The surface of the flagellar biosynthesis repressor FlbT covered by this nanobody had two parts. One was a largely helical face with exposed hydrophobic side chains, and the other was an acidic loop leading into a strand, with backbone groups available for hydrogen bonds. Every effect on binding described here came from computation, not experiment, as did every structure.

Target sequence: MALKVELKPKERIIIGQVVIRNDEQRTRFFIEGDAPILREKDILTAATADSPAKKIYLALQLMYLAEDPMHQHELYFQLVRDFVNAAPSSLPHIHEINNRILSSELYKALKAAKKLIAYEAELIENATRA

Starting nanobody: EVQLVESGGGLVQAGGSLRLSCAASGFTVSSYDMGWYRQAPGKQRVVVASIFKYGSTMYSNSVKGRFTISRDNAKNTVYLQMNSLKPEDTAVYYCAKIGSARSPNPERRKTYWGQGTQVTVSS

Numbering runs sequentially along each chain and follows no antibody scheme. At the start, the binder's CDR2 lay against the helical face around target H73, F77 and L102, while CDR3 reached across to target G33–I37. Each variant was compared with its parent, the best design up to that point.

## Variant 1: Y54D

Y54D yielded a binder predicted to grip the target less firmly than the parent. This CDR2 tyrosine had rested against target E67 and D68. Aspartate removed the ring and probably brought a negative charge near two others, although the variant could not be placed reliably enough to confirm this. The edit was dropped.

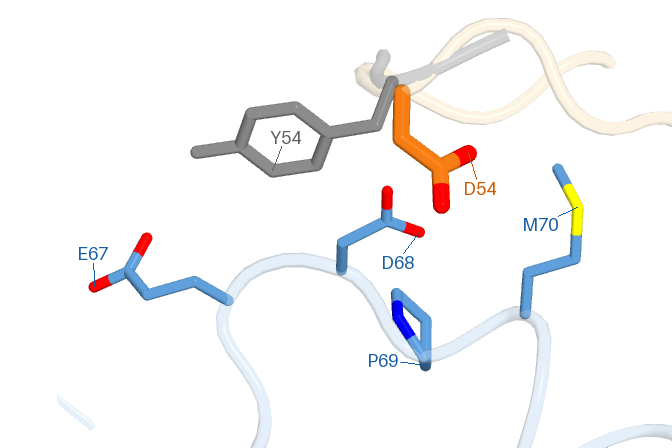
Y54D laid onto the parent's pose, with the old side chain in gray, the new one in orange and target E67, D68, P69 and M70 in blue. Dashes in these pictures mark polar contacts in a single prediction; the text counts only contacts that most of the models share.

## Variant 2: P104H

Benchmarked against the parent, the P104H variant ranked higher for predicted binding. The CDR3 proline had touched target I37 and Y107. Histidine kept I37, exchanged Y107 for target L3, and hydrogen-bonded to the target backbone at G33 and A35. Proline cannot donate hydrogen bonds, so gaining donors beside this loop plausibly outweighed the contacts that binder I98 lost with target S103 and S104. This variant became the parent.

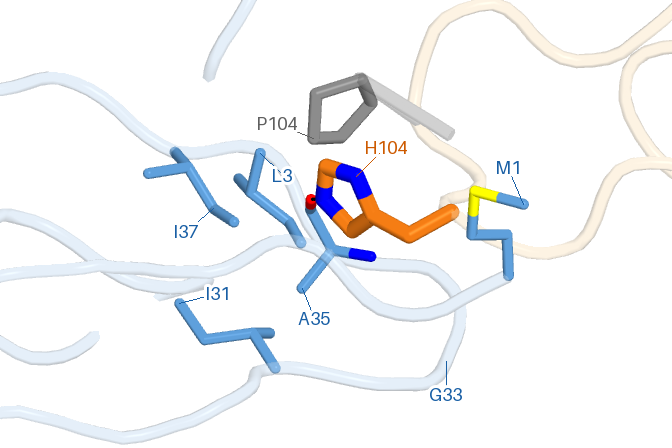
P104H near target L3, G33, A35 and I37, with the old binder laid onto the new pose.

## Variant 3: Y59L

Introducing Y59L left the binder's predicted affinity about the same. Tyrosine and leucine both only grazed target L102, which suggested that this CDR2 side chain contributed little. The parent kept Y59.

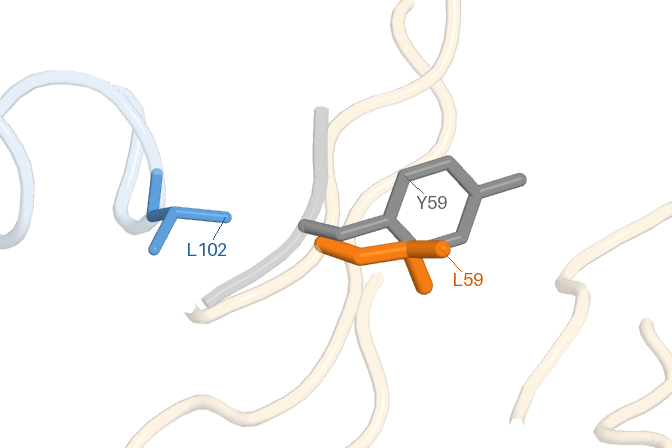
Y59L shown with target L102.

## Variant 4: Y54D

With Y54D on the H104 parent, modelled recognition of the target was poorer. Tyrosine had lain against target E67 and D68 and bonded to the E67 backbone. Aspartate touched target P69 and bonded to the M70 backbone, but sat close to the negative charge of D68. Binder H104 also lost its backbone bond to target G33. Repulsion probably compounded the loss of the ring, and the edit was discarded.

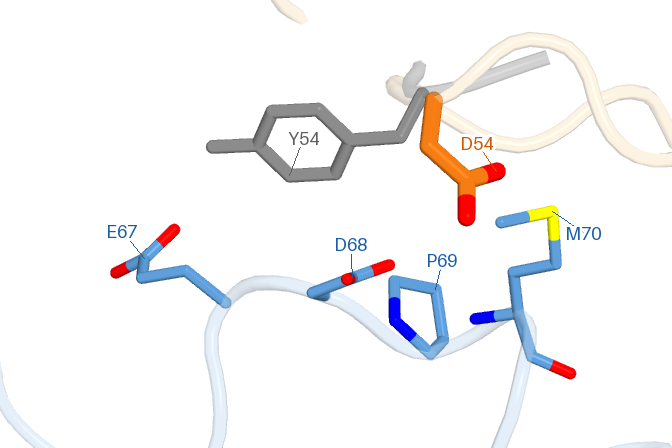
Y54D beside target E67, D68, P69 and M70.

## Variant 5: S103T

S103T gave a binder expected to hold the target about as firmly as the parent. In CDR3, threonine preserved serine's hydrogen bond to target D34 and added packing there. Elsewhere, binder N61 gained a bond to target H95, while binder D33 lost packing against target S104. Either hydroxyl side chain seemed adequate, and serine stayed.

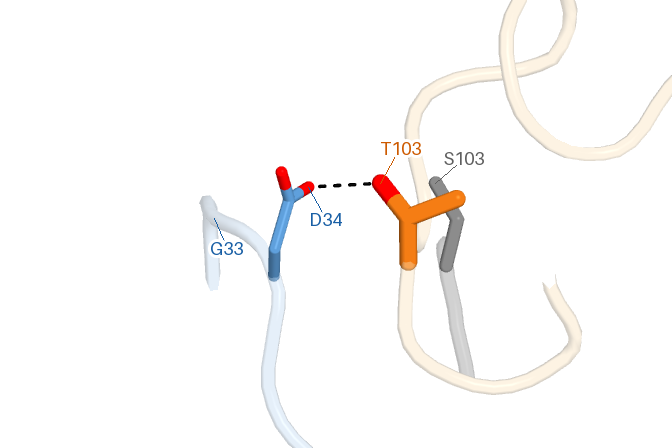
Binder edit S103T beside target G33 and D34.

## Variant 6: R102S

Against the parent, R102S ranked about equally for computed binding. The CDR3 arginine had contacted target P36 and Y64 and bonded to the backbone of A35 and A66. Serine retained only the P36 contact, so the long, charged side chain appeared dispensable in this parent. The edit was not carried forward.

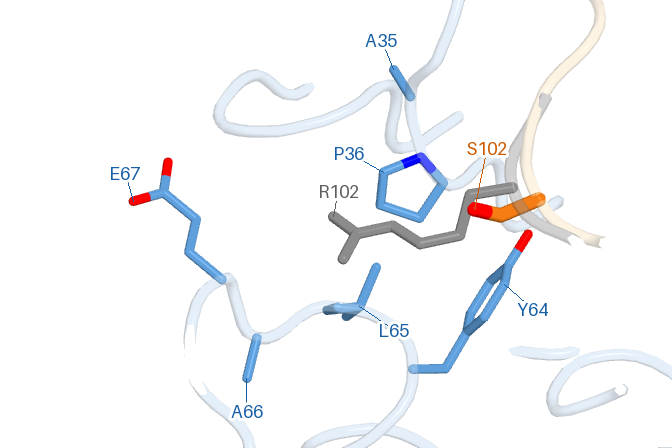
R102S with target A35, P36 and Y64–E67.

## Variant 7: R108E

Introducing R108E kept predicted affinity roughly level. The CDR3 arginine had formed a salt bridge with target D34, whereas glutamate found no lasting partner. Contacts also shifted around binder S50, F52 and Y54. The bridge may have been worth little, as is common when water competes for the charges. R108 remained.

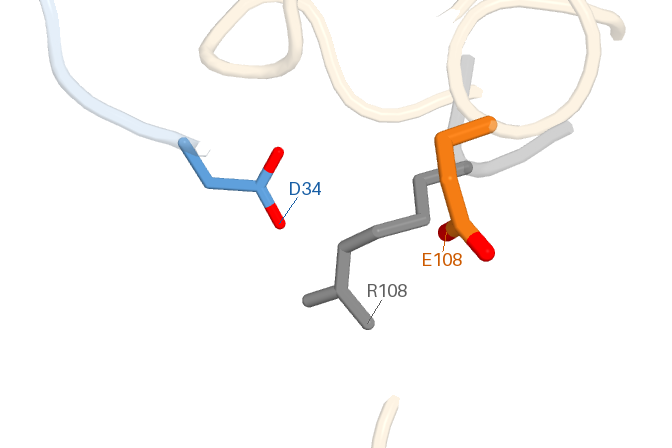
R108E shown with target D34.

## Variant 8: F52Y

In the F52Y variant, predicted recognition of the target was poorer. The CDR2 phenylalanine had nestled against target H73 and I101. Tyrosine bonded to the I101 backbone, but its ring lay against target P69 and M70 instead, and binder M58 traded target N98 for H73. The new bond may not have repaid the cost of accommodating a polar hydroxyl. Phenylalanine was retained.

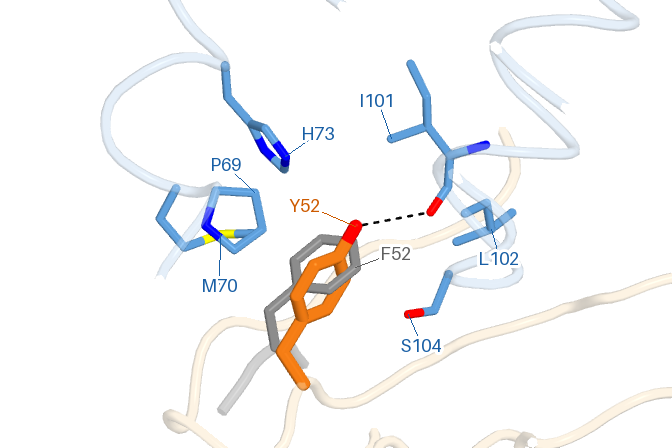
F52Y among target P69, M70, H73 and I101.

## Variant 9: S56I

S56I produced a binder predicted to grip the target more firmly than the parent. The CDR2 serine had scarcely reached target M70 and H73, whereas isoleucine packed against both. A larger, nonpolar side chain likely covered the methionine and the histidine ring better. Binder framework residue Y37 also gained a hydrogen bond to target S103. The new parent carried S56I+P104H.

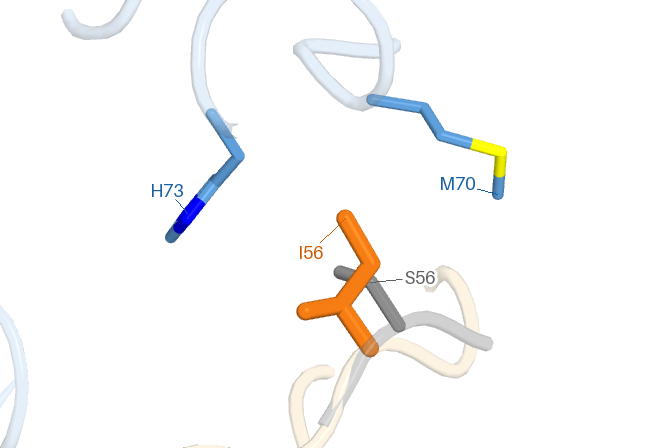
S56I beside target M70 and H73.

## Variant 10: F52V

Compared with the parent, F52V ranked far lower for predicted binding. No dependable placement emerged for the variant, but valine was probably too short to replace the ring against target H73 and I101. The edit was dropped.

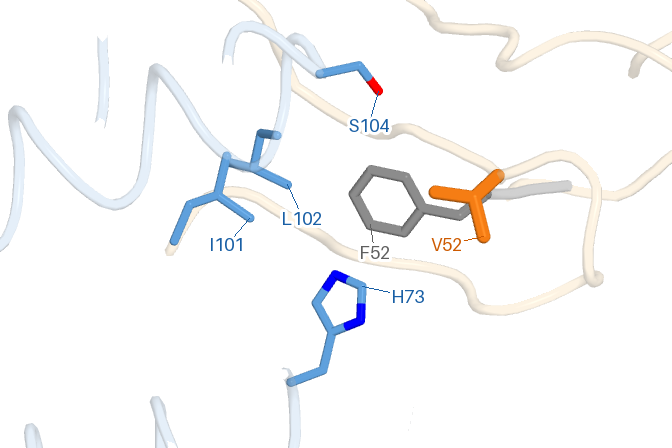
F52V with target H73, I101, L102 and S104.

## Variant 11: S50V

Introducing S50V sharply lowered computed affinity. The CDR2 serine had touched target L102 and hydrogen-bonded to its backbone. Valine lacks the hydroxyl and adds a branch, so a lost bond and crowding were both plausible, though the variant's position on the target was uncertain. S50 stayed.

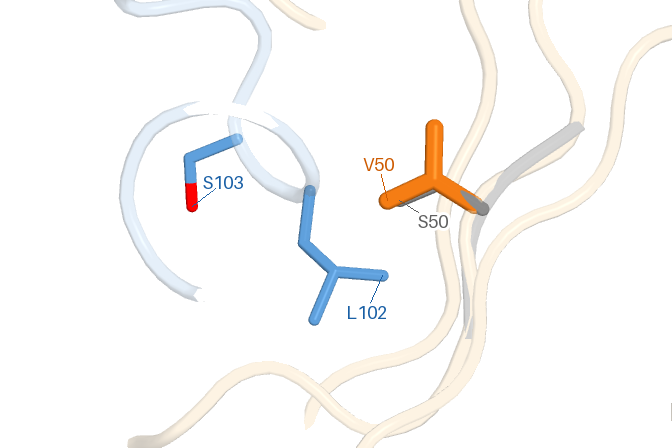
S50V laid onto the parent's pose, beside target L102 and S103.

## Variant 12: Y54L

In the Y54L variant, modelled recognition was much poorer. Tyrosine had rested on target P69 in this parent, and the leucine variant gave no trustworthy arrangement. Since an uncharged replacement also fared badly, the position seemed to depend on tyrosine's ring, its hydroxyl or both. The parent was unchanged.

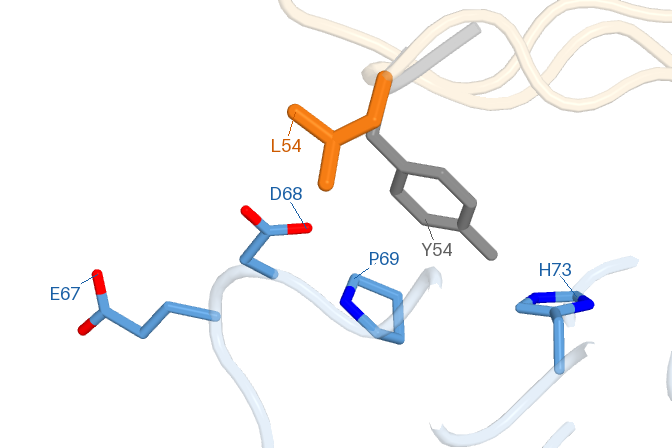
Y54L with target E67, D68, P69 and H73.

## Variant 13: R102G

R102G yielded a binder expected to hold the target far less firmly. Arginine had touched target P36 and bonded to the backbone of A35, L65 and A66, while glycine's contacts could not be established. Serine had been tolerated in an earlier parent, so added CDR3 flexibility may have mattered more than lost charge. The edit was set aside.

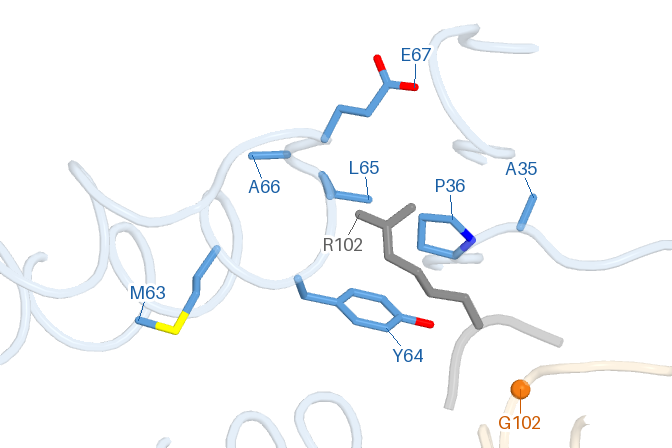
R102G with target A35, P36 and M63–E67.

## Variant 14: R102N

Benchmarked against the parent, R102N ranked far lower for computed binding. Asparagine replaced arginine's contacts with packing against target Y64 alone, and binder H104 lost its bond to the target A35 backbone. CDR3 may have been displaced, but the contacts did not fully explain the difference from serine. R102 was kept.

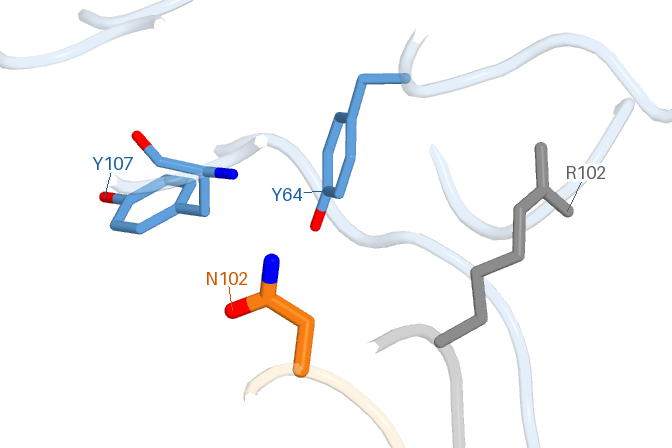
R102N near target Y64 and Y107, with the old binder laid onto the new pose.

## Variant 15: I98L

Introducing I98L raised the binder's predicted affinity. At the base of CDR3, isoleucine had touched target S103, and leucine reached S104 as well. Binder A101 also gained contact with target L106. Moving the side chain's branch outward apparently improved the fit, even though binder R102 and H104 lost their bonds to the backbone of the target G33–A35 loop. The edit joined the parent.

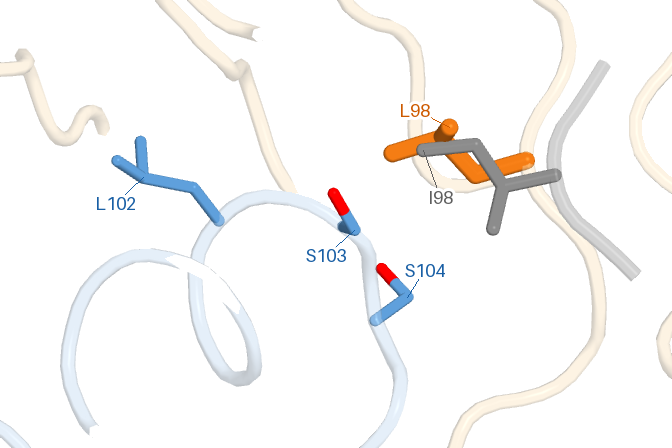
I98L beside target L102, S103 and S104.

## Variant 16: F52Y

With F52Y on the L98 parent, predicted recognition was far poorer. Tyrosine kept phenylalanine's contact with target H73 but replaced the packing against target I101 with a bond to its backbone. Both tyrosine variants made that exchange, suggesting that nonpolar contact was worth more here. The edit was discarded.

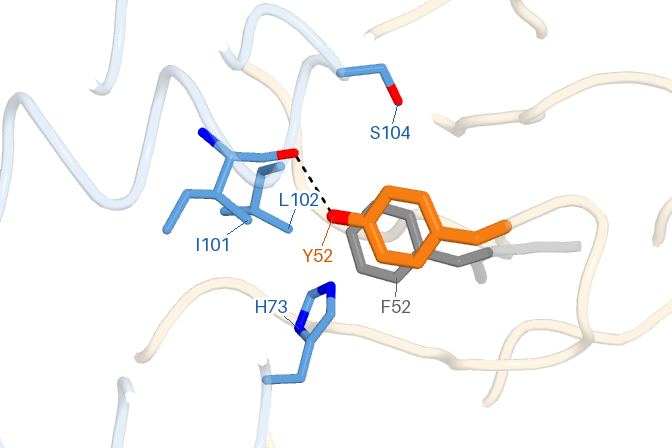
F52Y with target H73, I101, L102 and S104.

## The resulting design

The best design overall was variant 15, carrying S56I+I98L+P104H. It ranked far above the start for predicted binding, and its interface was modelled with confidence.

Final nanobody: EVQLVESGGGLVQAGGSLRLSCAASGFTVSSYDMGWYRQAPGKQRVVVASIFKYGITMYSNSVKGRFTISRDNAKNTVYLQMNSLKPEDTAVYYCAKLGSARSHNPERRKTYWGQGTQVTVSS

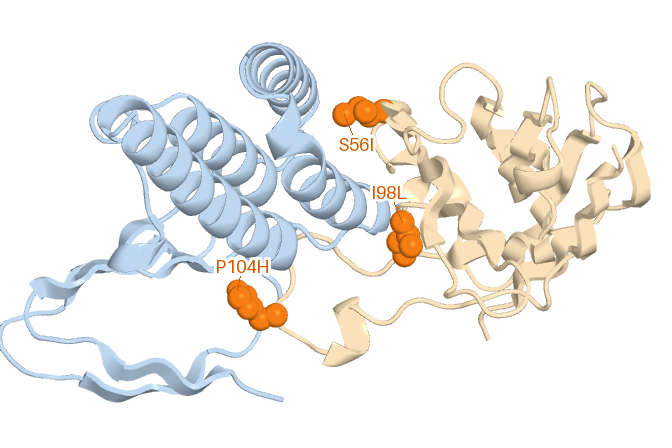
The whole final complex, with the target in pale blue, the binder in pale orange and side chains that differ from the start as orange spheres.

On the helical face, the predictions favored close, largely nonpolar packing: binder F52 against target H73 and I101, binder I56 against target M70 and H73, and binder L98 against target S103 and S104. They also favored a small hydroxyl side chain at binder position 50, bonded to the target L102 backbone, and tyrosine at 54, over target P69. Near the loop and strand, histidine outranked proline at binder position 104, where it ended up bonded to target Y64 and the I37 backbone. Arginine suited binder position 102, with serine tolerated in an earlier parent.

Binder positions 59, 103 and 108 each accepted the one replacement tried. The predictions argued against valine at 50, a smaller side chain or an added hydroxyl at 52, aspartate or leucine at 54, and glycine or asparagine at 102.